# Tuning a minibinder against RutF

The target is FMN reductase (NADH) RutF from Pseudomonadota.

Target sequence: MSLEVNELVADTRAAMRRLAKSVVILSTSHQGQRLAMAATAVDSLSMEPPSLLACVNRSASIFAAFQAKLPFCVNILARNHEALAQRCGGQVKGEARFAEGDWRERQCIPYLGDAQANIFCANDGEFYYGTHGVFVGRITDVALFGSIEPLIYADARYIGAHLAM

Starting binder sequence: GLEELEKAYQQILAEHGEPDGPGDKAFMVAIVKTSIEELIKFLKENPDDPKQQEKAMRLMRKAIAELKELLSN

A model of the two together, with the target as the first chain:
Amino acid sequence: MSLEVNELVADTRAAMRRLAKSVVILSTSHQGQRLAMAATAVDSLSMEPPSLLACVNRSASIFAAFQAKLPFCVNILARNHEALAQRCGGQVKGEARFAEGDWRERQCIPYLGDAQANIFCANDGEFYYGTHGVFVGRITDVALFGSIEPLIYADARYIGAHLAM
Amino acid sequence: GLEELEKAYQQILAEHGEPDGPGDKAFMVAIVKTSIEELIKFLKENPDDPKQQEKAMRLMRKAIAELKELLSN
């Protein structure tokens, strides 16, 4: 390892802290266990067909479900879901993540009933790069709830956003 | 010195569990740990280059501070 590469990695981390992102919870069920994970590496992909991408670390507890090509839900969080994001972001593990929040089920997939949106996906493609898998979700159903008040993540912390006037 | 920084790093590891946060946070923590361990190795393998020693020590102090911040948020 060179010091120059080490420094570039540190500069890359600093740059990524400045990239503000919406917070979601990825949810699915695998081998009889409900799984949920807070995530920010999700974005729209195409409308032909309606699709999104999600990047999942190989070390994440939900990774095996994605690798098994199981269907999943993207739950777009509102500002008032910060505590739930913290739970699903590592504060607790496993089924304990579902002890709080308005969790419901559709076709064996858990979803958060008061999320700003629930985007249900078939798992429809993947590739792997370094520590992560990149997964294509083909969108099969969408539910919307409430007003647009996104929970945002930047500078390694949760923040709220105000709509521009 | 190096010994003091290694102690600080090991203390942080002992005091905190593993985060499973939003993709960036968990990823950033893992990368910062790797960077610190690479810097420890570099410092031990290059004891006789004062310019490189000083740069590596500076990077390590910043990385340790960053790790503490990430695990506290």

All structures and binding effects described here come from computation rather than from measurement in a laboratory.

## 1. E66D

For binding to the target, E66D is predicted to be harmful. In the template, the best design so far, E66 on helix 3 lies against target R13 and forms a salt bridge with it. Aspartate keeps the charge but is one methylene shorter, and the mutant has no reliable pose. Reach probably matters here as well as charge, and E66 stays.

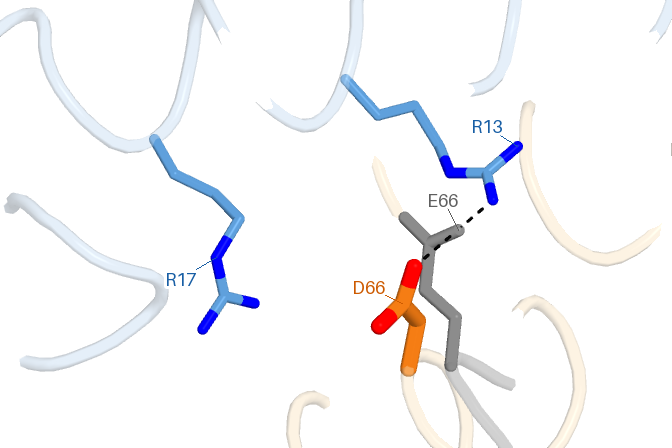
E66D beside target R13 and R17, with the old side chain in gray, the new one in orange and target residues in blue. Here and below, any dashes link polar atoms that lie close in one sampled model; some don't hold up in repeat predictions, and the text doesn't count them.

## 2. D20L

D20L has no appreciable effect on predicted binding. This binder loop position gives up a salt bridge with target R97 and rests against target G90, while binder P22 gains contact with target T40. The new packing may offset the lost charge pair. The template is unchanged.

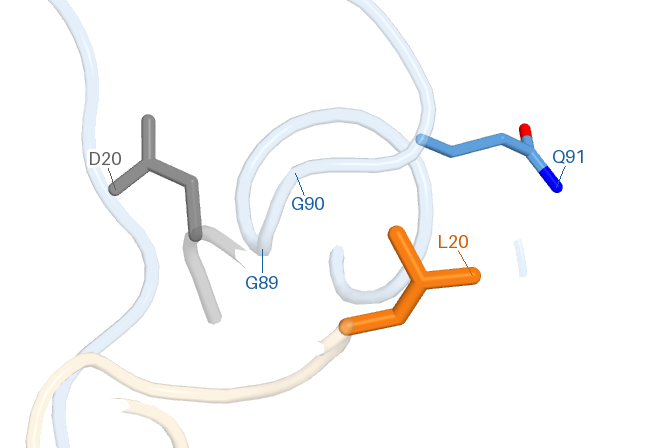
D20L near target G89, G90 and Q91, with the old binder laid onto the new pose.

## 3. M28E

Modeling suggests that the binder retains its affinity upon M28E. On helix 2, methionine packs against target R13 and M16, whereas glutamate only grazes target Y153. Binder E66 also loses its packing against R13, but binder D20, P22 and F27 pick up target K93, A60 and N57, respectively. These shifts may cancel out, and M28 stays.

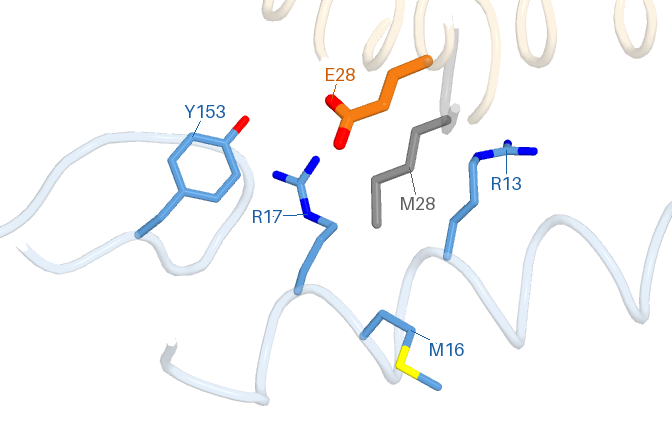
M28E among target R13, M16, R17 and Y153.

## 4. V32W

The V32W mutant is predicted to perform worse than the template. V32, on helix 2, sits against target R13, and with tryptophan there the binder cannot be placed with confidence. The indole ring is plausibly too large for a space that suits valine, so the mutation is dropped.

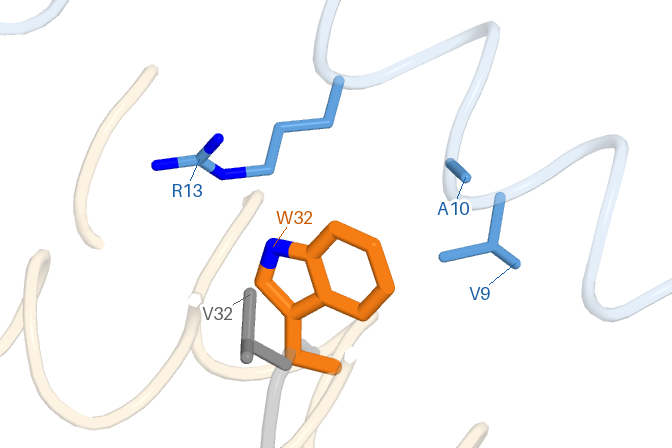
V32W with target V9, A10 and R13.

## 5. N73Q

For predicted binding, N73Q is inconsequential. The binder's last residue brushes target A156 as asparagine, and both A156 and R157 as glutamine. Lengthening the side chain apparently adds little when its contacts remain so light. The template keeps N73.

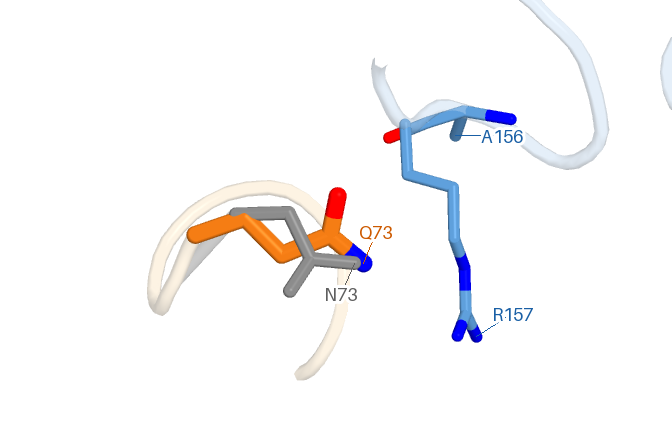
N73Q next to target A156 and R157.

## 6. D20E

D20E leaves computed binding about the same. The longer acid in the binder's loop leans on target Q91 in place of pairing with target R97, and binder L59 gains contact with target L3. Together with D20L, this suggests that the R97 salt bridge is dispensable. The mutation is not adopted.

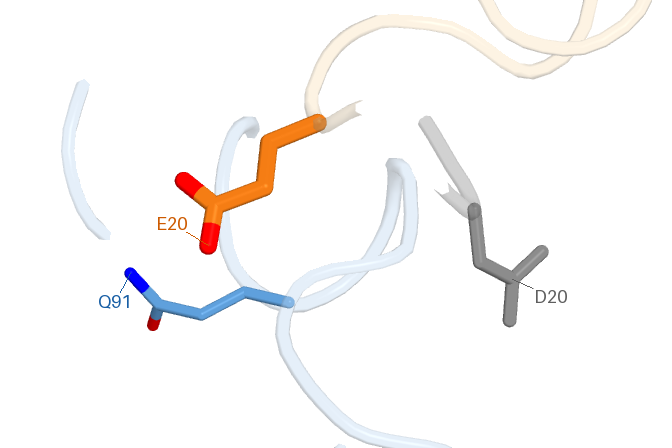
D20E beside target Q91, with the old binder laid onto the new pose.

## 7. E18D

With E18D, modeling suggests that the binder holds on to its affinity. E18, in a loop, only skims target K93, and the shorter aspartate makes no consistent contact with the target. There seems to be little to lose at this peripheral position, and the template stays as it is.

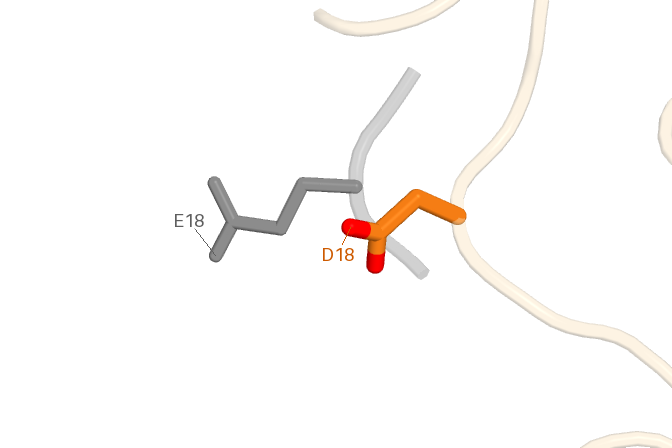
E18D, with no target residue close enough to be drawn.

## 8. K55E

Against the target, the K55E mutant is predicted to perform far worse than the template. K55, on helix 3, packs against target L3 and forms salt bridges with target E4 and E7. The mutant yields no dependable pose, probably because reversing the charge turns attraction to these acids into repulsion. K55 is kept.

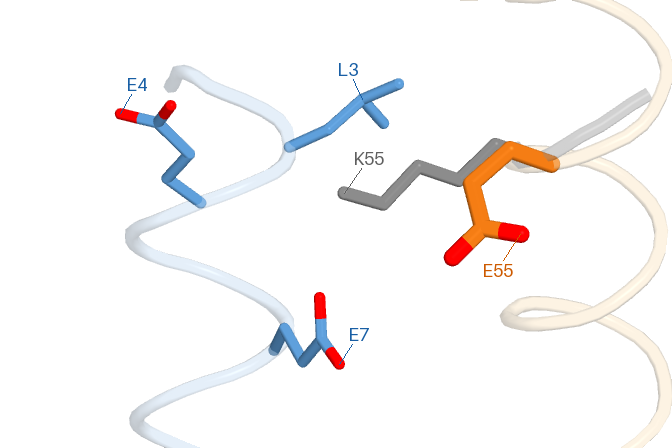
K55E with target L3, E4 and E7.

## 9. E69D

For binding to the target, E69D is predicted to be beneficial. E69, on helix 3, forms a salt bridge with target R17, while aspartate pairs with both R17 and target R157. Binder D20 and P22 also gain packing against target Q86 and T40, respectively. The shorter side chain may position its carboxylate better between the arginines, although the same substitution is unfavorable at binder position 66. This mutant becomes the template.

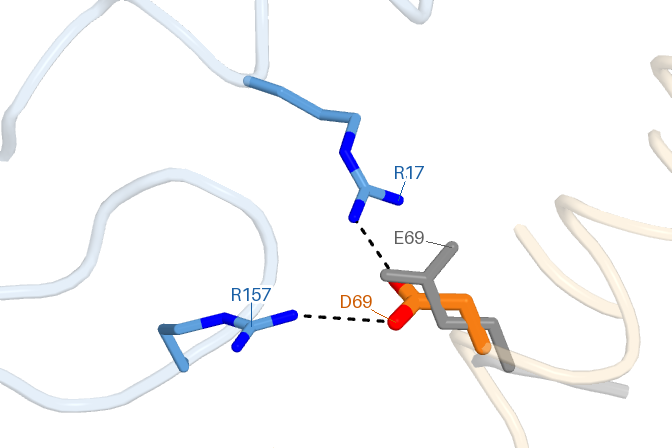
E69D alongside target R17 and R157.

## 10. L39K

L39K greatly weakens predicted binding. L39, on helix 2, rests against target N6, and the lysine mutant has no well-defined placement on the target. A likely reason is the cost of putting a charge where a nonpolar side chain is sheltered from water. L39 stays.

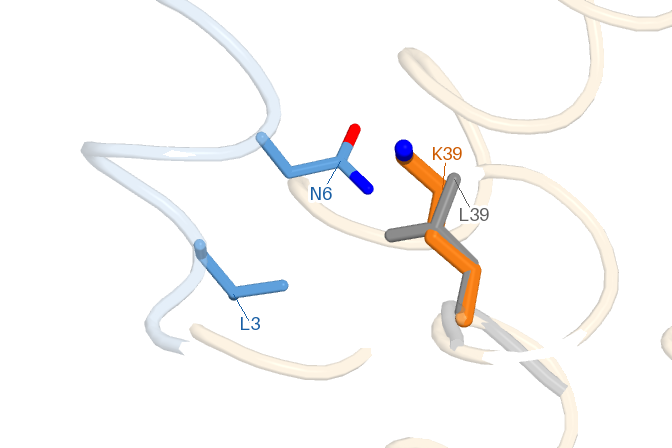
L39K near target L3 and N6, with the mutant laid onto the template's pose.

## 11. Q52K

Modeling suggests that affinity is preserved upon Q52K. Glutamine and lysine alike make only glancing contact with target L3 from helix 3, so the added charge appears to find no partner. Binder D20 loses its packing against target Q86 without evident cost. The template keeps Q52.

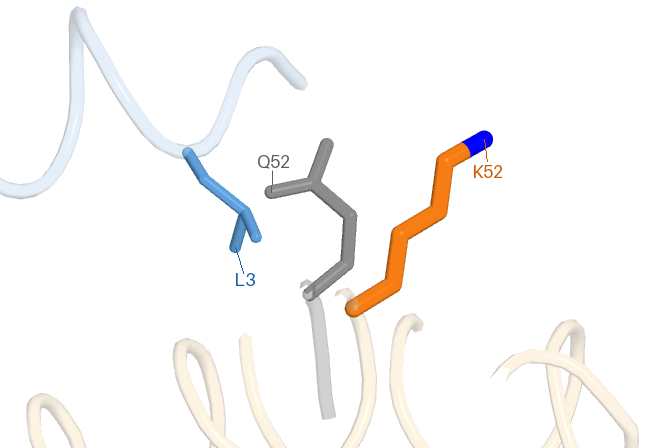
Q52K beside target L3.

## 12. K68E

The K68E mutant is predicted to perform on a par with the template. Neither side chain at this helix 3 position has a lasting contact with the target, which probably explains why a charge reversal is tolerated here but not at binder K55. The mutation is not carried forward.

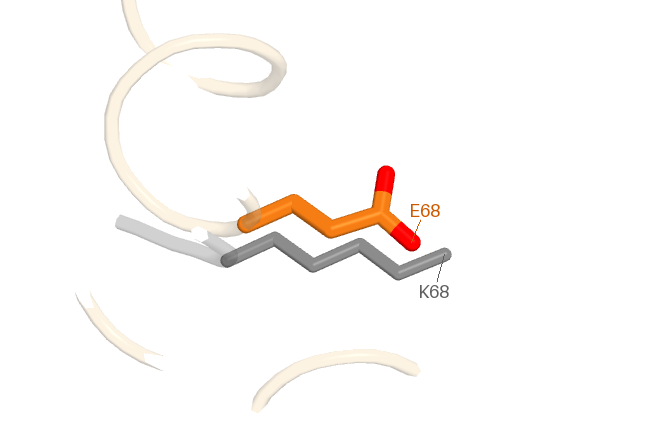
K68E, with no target residue near enough to show.

## 13. F27D

For computed binding, F27D is beneficial. On helix 2, phenylalanine lies against target T131 and H132. Aspartate hydrogen bonds to target N57 and H132 and also packs against N57. Elsewhere, binder D24 gains a salt bridge with target K21, while binder M28 loses its packing against target R13. This polar patch seems better served by a hydrogen bond acceptor than by an aromatic ring. F27D joins E69D in the template.

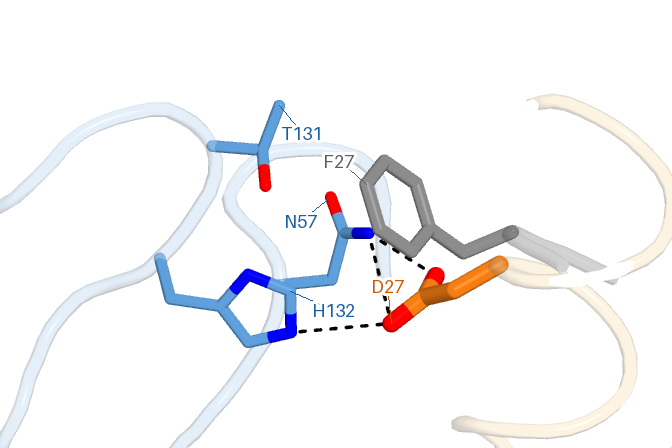
F27D with target N57, T131 and H132.

## 14. V32E

V32E is predicted to weaken binding severely. It replaces the valine that packs against target R13, and no trustworthy pose emerges. An acid beside an arginine may look promising, but a salt bridge needs suitable geometry. Since tryptophan also fares poorly, the position seems to prefer a side chain that is both compact and nonpolar. V32 stays.

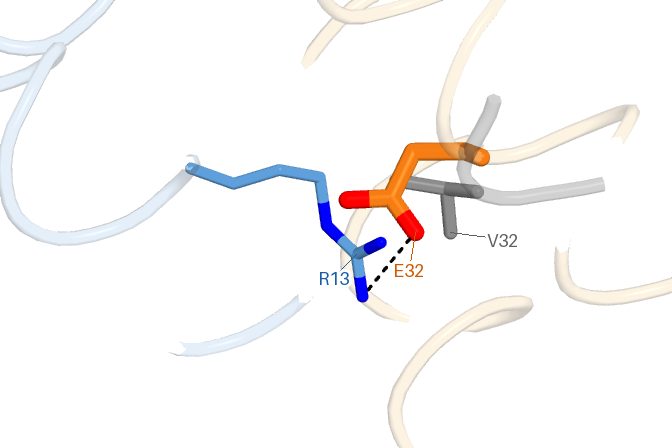
V32E next to target R13.

## 15. E38L

Modeling suggests that the binder loses a great deal of affinity upon E38L. E38, on helix 2, lies against target M1, and the mutant's pose is uncertain. Leucine could in principle pack against methionine too, so the contacts do not explain so large a loss. The template keeps E38.

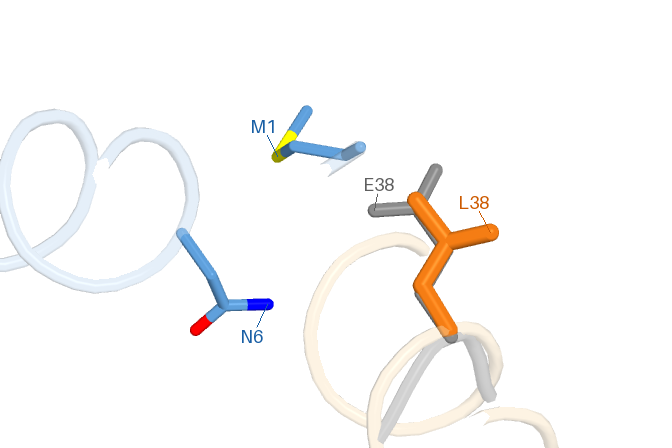
E38L near target M1 and N6, with the mutant laid onto the template's pose.

## 16. I31S

Against the target, the I31S mutant is predicted to perform far better than the template. Isoleucine on helix 2 packs against target R13, whereas serine hydrogen bonds to it. Binder S35 also gains a hydrogen bond to R13, and the backbones of binder G21 and target G89 form another. The small hydroxyl side chain may both satisfy the arginine and let the binder settle more closely. The mutation is carried forward.

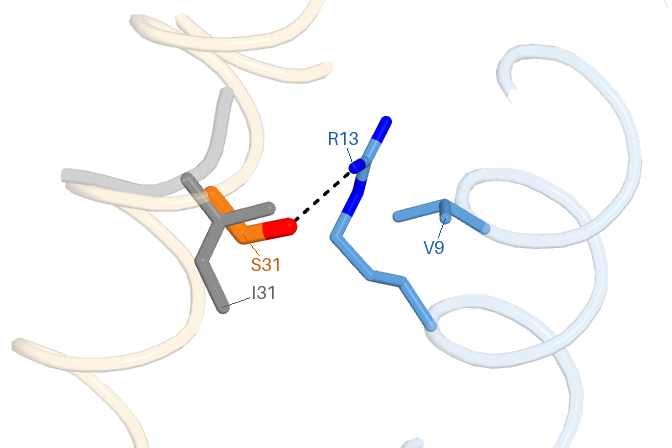
I31S with target V9 and R13.

## What the target wants from a binder

The best design combines F27D, I31S and E69D. It is predicted to bind far better than the starting design, and its interface is modeled with confidence.

Final binder sequence: GLEELEKAYQQILAEHGEPDGPGDKADMVASVKTSIEELIKFLKENPDDPKQQEKAMRLMRKAIAELKDLLSN

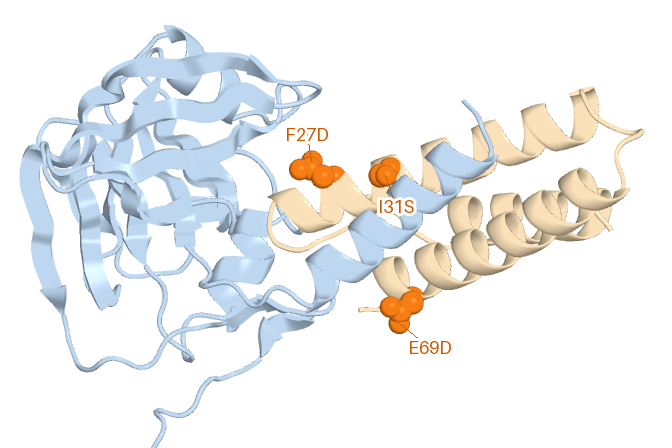
The final complex, with the target in pale blue, the binder in pale orange and the side chains changed by F27D, I31S and E69D as orange spheres.

The predictions favor surrounding target R13 with complementary binder side chains: small hydrogen bonding residues at 31 and 35, a compact nonpolar one at 32, and an acid with glutamate's reach at 66. They also favor aspartate at binder position 27, facing target N57 and H132, and at 69, facing target R17. In the final model, target R157 hydrogen bonds to binder N73 and no longer pairs with D69.

Near the target's N-terminus, the favored binder keeps a positive K55 by target E7, a nonpolar L39 against target N6, and E38 against target M1. Other modeled contacts are untested by mutation: binder P22 nestles among target A38, Y153 and Y158, binder D24 pairs with target K21, and binder F42, A56 and L59 gather around target L3.

The predictions argue against bulk or negative charge at binder position 32, leucine at 38, lysine at 39, charge reversal at 55 and a shorter acid at 66. The substitutions tried at 18, 20, 28, 52, 68 and 73 make little predicted difference.